Student: The target is RQC P-site tRNA stabilizing factor: MRVDKFLNVVNITKRRAISEDMCKSGVVGINGVIVKASKEVKVDDIITLHFTEYTQKYKVLALPSTKSIPKNAQNEYVVKL

The starting antibody Fv, with heavy chain (HC) and light chain (LC) each numbered sequentially, is: VH: EVKLLESGPGLVAPSESLSITCTISGFSLKDAHISWIRQPPGKGLEWLGVIHIGGSKSFNSLFKSRLSITRDNSKSQVFLEMDSLQTDDTAMYYCAKGFGSAFLLYWGQGTSVTVSS VL: EIVMTQSPKFMSTSIGDRVNITCKATQNVDKLVTWYQQKPGQSPQALIFLASKRYTGVPARFTGSGSGTDFTLTINNVKSEDLADYFCLQGFSSPRTFGSGTKLEIK

A model of the two together, with the target as the first chain:
């Protein structure tokens, strides 16, 4: 699953267009490497979002097989570090 | 209530295969990761592998050539198979659930497997 | 694979004492450490996850700390029911690896 889609499906971003813009702006990393929107996410990856004043990390626990997940299911797919 | 229960053969002859069933309740297996862990008598814990939500698997490389993990979501069962058992495979075998395979929060009671002629 | 070095291997303590058990990882595992208690004849039970978060129903006298490579489980006001083996687990990378364990005796 592409990282831009992953961020949206697991409810880290509200719209996929936001995820795509973040990747294009160079603020999305996987395992310490800045990535393009097309980069595939794997289980156990560390996704890093570089905001202006802080960085947020997520551990990937699972890849969703659906177009969306309920908000209360987020912890089955990612955990904030 | 989340529960896991292992069921195995108890006694296995050397060079034969092991098959253990983990039966789960209180959650949907299709939405869970299930890990397998063993504990030799008087020793520490060894992580064997996991079946992920989507059915993909990861194995400890020390055991990868001998292990198979499968599931039947309709029966709420996960299966561990191990080939070519030797006496040092004698252990308590557990299945466990958590958030991914990173956290093992719910454990079964375990099933004892003895490898002896 | 990431090795989790646990110490001490054995500890004898008295009721009411404070006990520290440590795990050191060979690599940065962030906060992805879980602590388990295993009472004699029982399966492991989760105490602490994400290095410092108590699992549901775990008494407040169990606390966890650390990040990166150095982690500590602290048992405050030890009680007789704390007689057990204690293990850490790293959940950072595959394969998952456990510490070798600490046997806690009460005397």
């Amino acid at each position: 699953m592409r990282v831009d889609k992953f961020l949206n499906v697991v409810n880290i971003t509200k719209r996929r267009a936001i995820s795509e813009d973040m990747c294009k702006s160079g603020v999305v990393g996987i395992n310490g490497v800045i990535v393009k929107a097309s980069k595939e996410v794997k289980v156990d990856d560390i996704i890093t979002l570089h905001f202006t004043e802080y960085t947020q990390k997520y551990k990937v626990l699972a890849l969703p097989s659906t177009k969306s997940i309920p908000k209360n299911a987020q912890n089955e797919y990612v955990v904030k570090l | 209530e989340v529960k896991l229960l292992e069921s195995g053969p108890g006694l296995v002859a050397p060079s034969e295969s092991l098959s253990i069933t983990c039966t789960i309740s209180g959650f949907s297996l299709k939405d869970a990761h299930i890990s397998w862990i063993r504990q030799p008598p008087g020793k520490g814990l060894e992580w064997l592998g996991v079946i992920h939500i989507g059915g993909s698997k990861s194995f400890n490389s020390l055991f990868k050539s001998r292990l198979s993990i499968t599931r039947d979501n309709s029966k709420s069962q996960v299966f561990l198979e191990m080939d070519s058992l030797q006496t040092d495979d004698t252990a308590m075998y557990y299945c466990a659930k958590g958030f991914g395979s990173a956290f093992l929060l719910y454990w079964g009671q375990g099933t004892s497997v003895t490898v002896s002629s | 694979e990431i090795v989790m070095t646990q110490s001490p291997k054995f500890m004898s303590t008295s009721i009411g004492d404070r006990v520290n058990i440590t795990c050191k990882a060979t690599q940065n595992v962030d906060k992805l450490v879980t602590w388990y208690q295993q009472k004699p004849g029982q399966s492991p039970q989760a105490l602490i996850f994400l290095a410092s978060k108590r699992y549901t129903g775990v008494p407040a006298r169990f606390t966890g700390s650390g990040s990166g490579t150095d982690f500590t489980l602290t048992i405050n006001n030890v009680k007789s029911e704390d007689l057990a083996d204690y293990f850490c687990l790293q959940g950072f990378s595959s394969p998952r690896t456990f510490g070798s364990g600490t046997k806690l005796e009460i005397k």

Every structure and statement about binding here comes from prediction, not measurement.

What happens on changing LC aspartate 30 to asparagine?

Tutor: LC Asp30 forms a salt bridge with target Lys57 and rests against Leu81. The variant is predicted to bind far more weakly, with no reliable placement on the target. Asparagine is similar in size but neutral, so the lost charge probably matters.

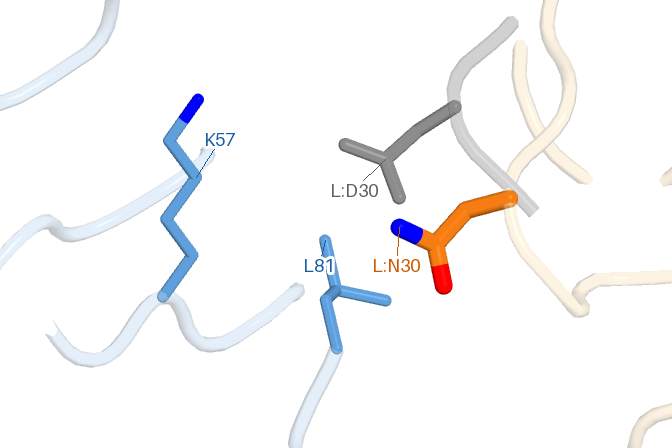
LC aspartate 30 to asparagine, with the old side chain gray, the new one orange, and target Lys57 and Leu81 blue. Here and below, any dashes link polar atoms that lie close in one sampled model; the text counts only contacts that most of the models share.

Student: And HC isoleucine 53 to phenylalanine?

Tutor: HC Ile53 sits against target Ala62. Predicted affinity is lower with the mutation. The ring keeps that contact and reaches target Leu63 and Pro64 too, so the contacts don't explain the loss.

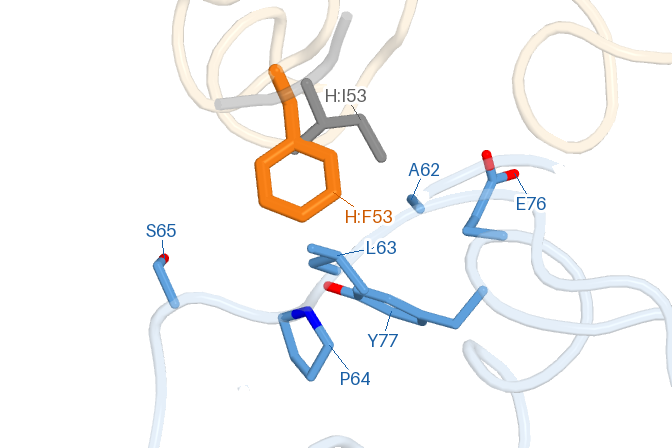
HC isoleucine 53 to phenylalanine, near target Ala62, Leu63 and Pro64.

Student: What about HC phenylalanine 103 to tyrosine?

Tutor: HC Phe103 lies against target Val79. This variant is predicted to bind more weakly. Tyrosine still meets the valine, but its hydroxyl may be poorly suited to these nonpolar surroundings.

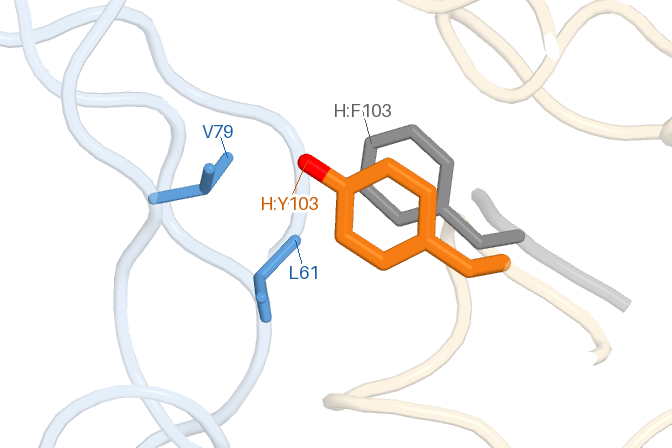
HC phenylalanine 103 to tyrosine, with target Leu61 and Val79.

Student: How does LC glycine 91 to tyrosine fare?

Tutor: LC Gly91 only grazes target Lys59. Predicted affinity is lower. Tyrosine does no more than graze it either, but elsewhere HC His33, Ile53 and Gly100 gain contacts with target Glu76, while HC Phe103 loses target Val79. The added bulk may shift the antibody into a less favorable position.

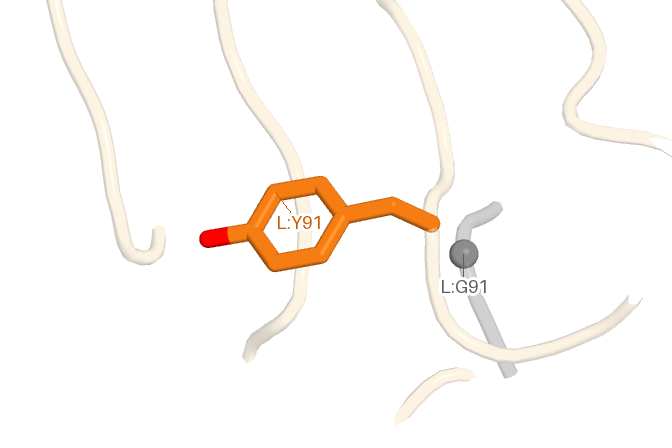
LC glycine 91 to tyrosine, with no target residue close enough to draw.

Student: And LC leucine 32 to tryptophan?

Tutor: LC Leu32 nestles against target Lys59 and Leu81. With tryptophan, the design is predicted to bind much more weakly. No dependable complex emerges, perhaps because the large ring cannot fit the space leucine fills.

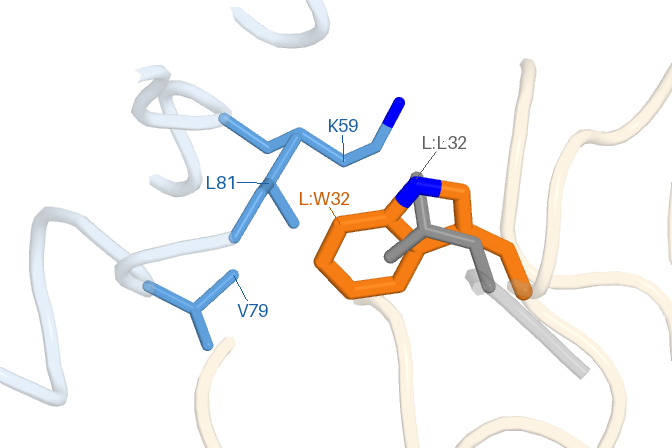
LC leucine 32 to tryptophan, beside target Lys59, Val79 and Leu81.

Student: What does HC glycine 100 to phenylalanine do?

Tutor: HC Gly100 brushes target Leu61. Predicted affinity is far lower, and the binding arrangement becomes uncertain. This loop may need glycine's small size or its backbone flexibility.

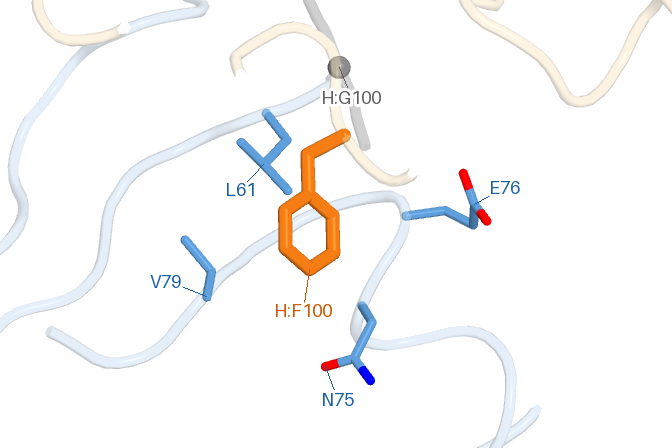
HC glycine 100 to phenylalanine, overlaid on the earlier pose near target Leu61, Asn75, Glu76 and Val79.

Student: What about LC leucine 32 to glycine?

Tutor: This removes the side chain that meets target Lys59 and Leu81. The variant is predicted to bind far more weakly and finds no convincing placement. Taken with tryptophan, that suggests the site needs a medium-sized nonpolar group.

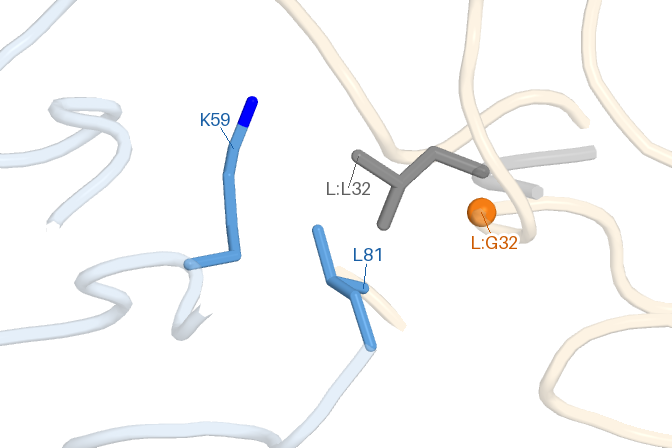
LC leucine 32 to glycine, with target Lys59 and Leu81.

Student: And LC phenylalanine 92 to tyrosine?

Tutor: LC Phe92 leans on target Ile46, and its backbone hydrogen-bonds to target Lys59. Predicted affinity is about the same. Both contacts survive, while LC Arg96 comes near the similarly charged target Lys59. The hydroxyl seems tolerated, but the mutation isn't kept.

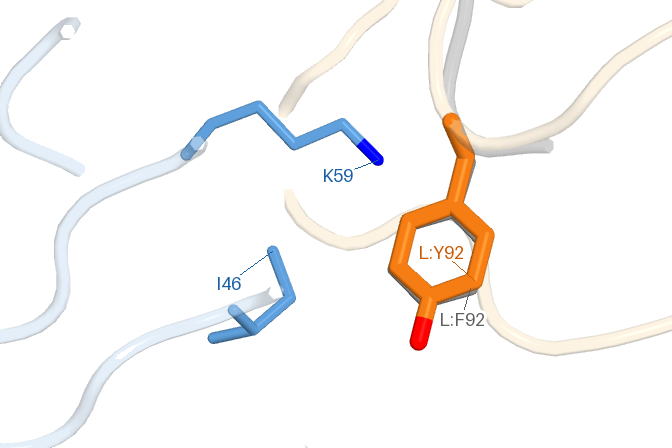
LC phenylalanine 92 to tyrosine, beside target Ile46 and Lys59.

Student: How about LC arginine 96 to methionine?

Tutor: LC Arg96 makes a salt bridge with target Asp44. Methionine gives a much lower predicted affinity, without a trustworthy bound structure. A neutral side chain cannot replace that charge pair, which is the likely cause.

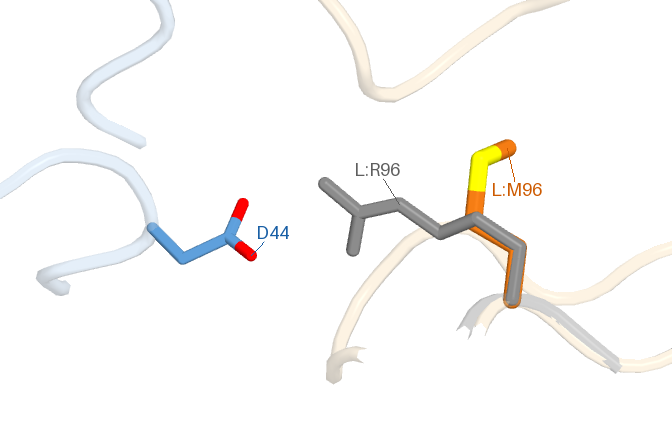
LC arginine 96 to methionine, overlaid on the earlier pose beside target Asp44.

Student: What happens with HC phenylalanine 99 to leucine?

Tutor: HC Phe99 rests on target Asn75. The variant is predicted to bind more tightly and replaces the starting sequence as the best design so far. Leucine keeps that contact, while LC Leu50 eases away from target Val79. The contacts offer no clear reason for the gain.

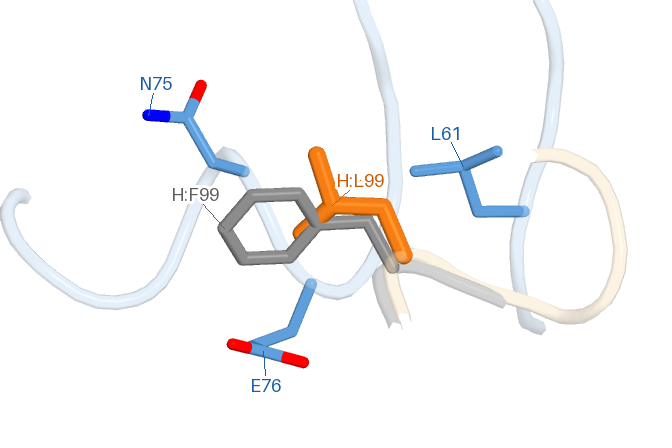
HC phenylalanine 99 to leucine, near target Leu61, Asn75 and Glu76.

Student: On that background, what about LC leucine 50 to valine?

Tutor: LC Leu50 now skims target Val79, Lys80 and Leu81. Predicted affinity is far lower with valine, and no reliable complex forms. Valine is shorter and branches nearer the backbone, which may spoil the fit, though such light contacts hardly explain so large a loss.

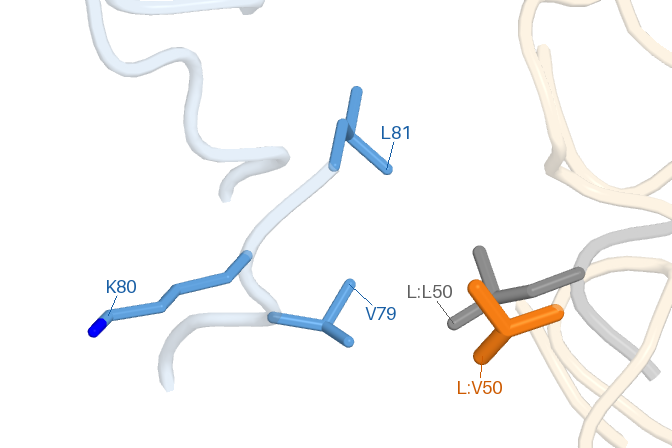
LC leucine 50 to valine, with target Val79, Lys80 and Leu81.

Student: And combining HC alanine 32 to threonine, serine 101 to aspartate and alanine 102 to valine?

Tutor: HC Ala32 and Ser101 have no consistent target contact, and HC Ala102 just reaches target Leu61. Predicted affinity is higher, so all three mutations join the best design so far. HC Val102 presses against target Lys59 and Leu61, HC Thr32 brushes target Glu76, and HC Asp101 lies near target Asp44, another negative charge. HC Leu99 also gains packing with target Val79, and LC Leu50 with target Leu81. Closer nonpolar packing may outweigh the repulsion, but no single mutation can take the credit.

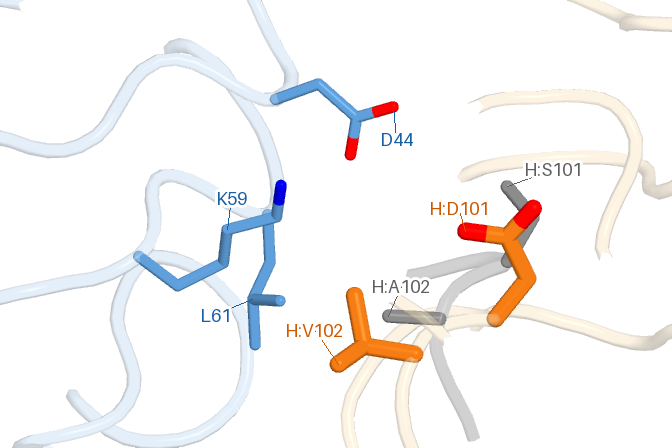
HC alanine 102 to valine and serine 101 to aspartate, with target Asp44, Lys59 and Leu61.

Student: How does HC histidine 52 to arginine fare?

Tutor: HC His52 makes only glancing contact with target Leu61. This variant is predicted to bind more tightly and becomes the best design so far. Arginine settles against target Val43, and HC His33 gains a hydrogen bond and packing with target Glu76. The longer reach and those neighboring gains may both help.

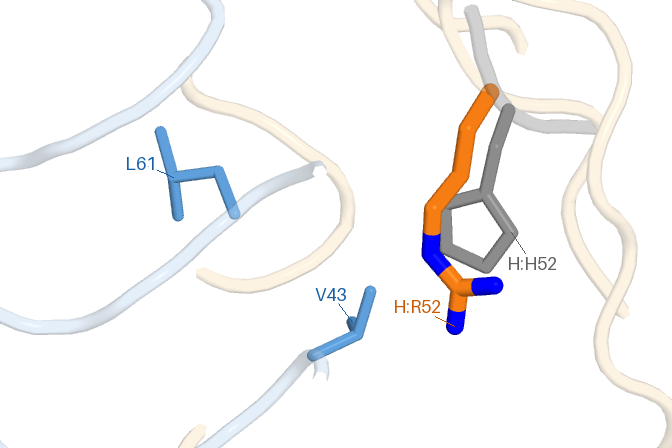
HC histidine 52 to arginine, near target Val43 and Leu61.

Student: What about HC leucine 99 to lysine, with LC aspartate 30 to arginine and LC phenylalanine 92 to alanine?

Tutor: HC Leu99 lightly touches target Leu61, Asn75 and Val79. LC Asp30 pairs with target Lys57, and LC Phe92 contacts target Ile46 and Lys59. The combination is predicted to bind more weakly. LC Arg30 reaches target Ile46 but puts positive charge beside Lys57. LC Ala92 keeps only the backbone hydrogen bond, HC Lys99 loses target Asn75, and HC His33 loses a hydrogen bond to target Glu76. Charge reversal and the missing ring are plausible causes, though the effects can't be separated.

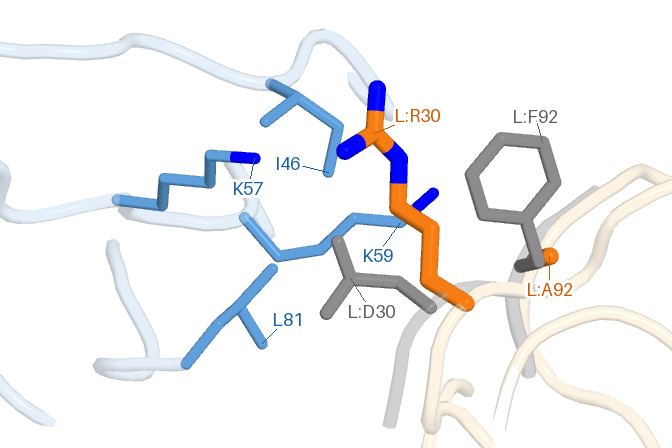
LC aspartate 30 to arginine and phenylalanine 92 to alanine, with target Ile46, Lys57 and Lys59.

Student: And HC threonine 32 to serine, HC histidine 33 to serine and LC arginine 96 to lysine together?

Tutor: HC Thr32 grazes target Glu76, which HC His33 holds through packing and hydrogen bonds. LC Arg96 bridges to target Asp44, close to Lys59. Predicted affinity is much lower. Neither serine keeps a steady contact, LC Lys96 scarcely reaches target Asp44, and HC Ile53 comes off target Glu76. Weakening both polar anchors at once probably accounts for it.

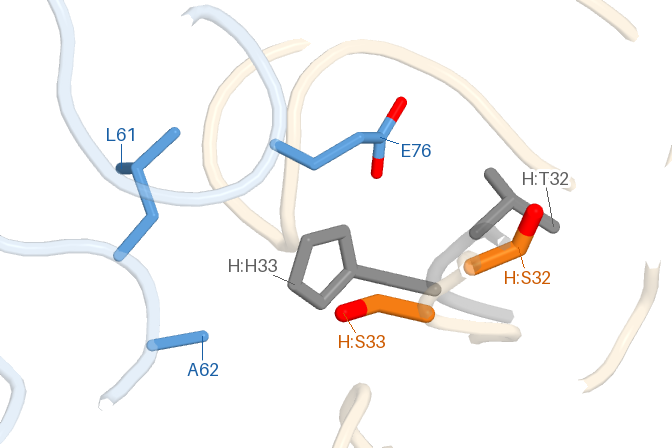
HC histidine 33 to serine and threonine 32 to serine, near target Leu61, Ala62 and Glu76.

Student: What does HC glycine 100 to leucine do?

Tutor: HC Gly100 still brushes target Leu61. The variant is predicted to bind far more weakly, with no well-defined placement. As with phenylalanine, a bulky side chain probably crowds the interface or distorts the loop.

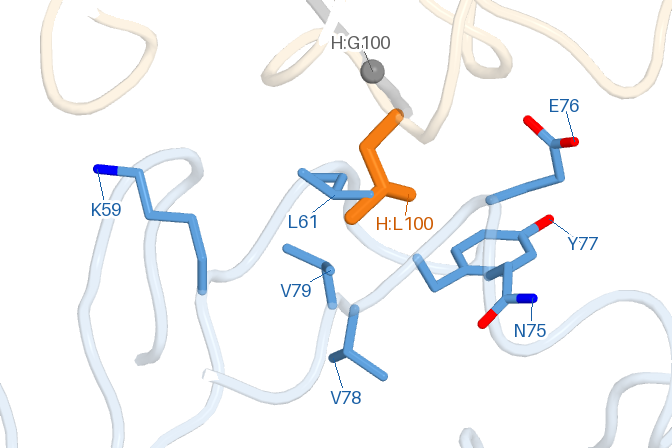
HC glycine 100 to leucine, overlaid on the earlier pose near target Leu61, Glu76 and Val79.

Student: Which design is best overall?

Tutor: The one carrying HC Thr32, Arg52, Leu99, Asp101 and Val102, with LC unchanged. It is predicted to bind far more tightly than the start, with a confidently modelled interface: VH: EVKLLESGPGLVAPSESLSITCTISGFSLKDTHISWIRQPPGKGLEWLGVIRIGGSKSFNSLFKSRLSITRDNSKSQVFLEMDSLQTDDTAMYYCAKGLGDVFLLYWGQGTSVTVSS VL: EIVMTQSPKFMSTSIGDRVNITCKATQNVDKLVTWYQQKPGQSPQALIFLASKRYTGVPARFTGSGSGTDFTLTINNVKSEDLADYFCLQGFSSPRTFGSGTKLEIK

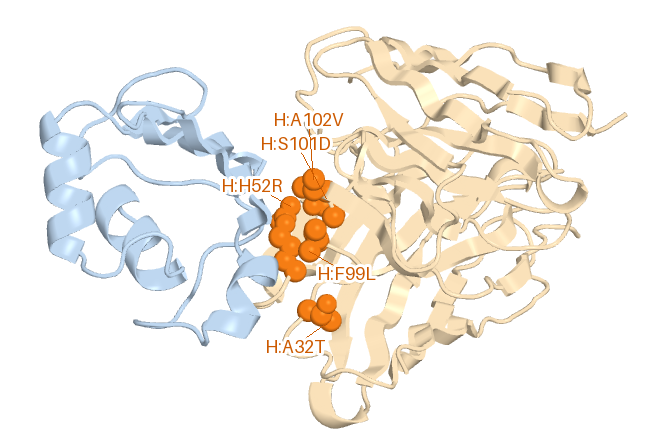
The final complex, with the target pale blue, the binder pale orange and side chains that differ from the start as orange spheres.

Student: So what does this target want from a binder?

Tutor: The predictions favor complementary charges, with LC Asp30 facing target Lys57 and LC Arg96 facing target Asp44, plus hydrogen bonding from HC His33 to target Glu76.

Around these, they favor well-fitted nonpolar packing: LC Leu32 and Leu50 at target Leu81, an aromatic ring at LC 92 on target Ile46, HC Phe103 on target Val79, and HC Ile53 against target Glu76 and Tyr77. They also favor leucine at HC 99, HC Arg52 reaching target Val43 and, as part of a combination, HC Val102 against target Lys59 and Leu61.

Avoid breaking either salt bridge, putting bulk at HC Gly100 or LC Gly91, resizing those LC leucines, or adding a ring at HC 53 or a hydroxyl at HC 103. Extra contacts alone do not ensure higher predicted affinity.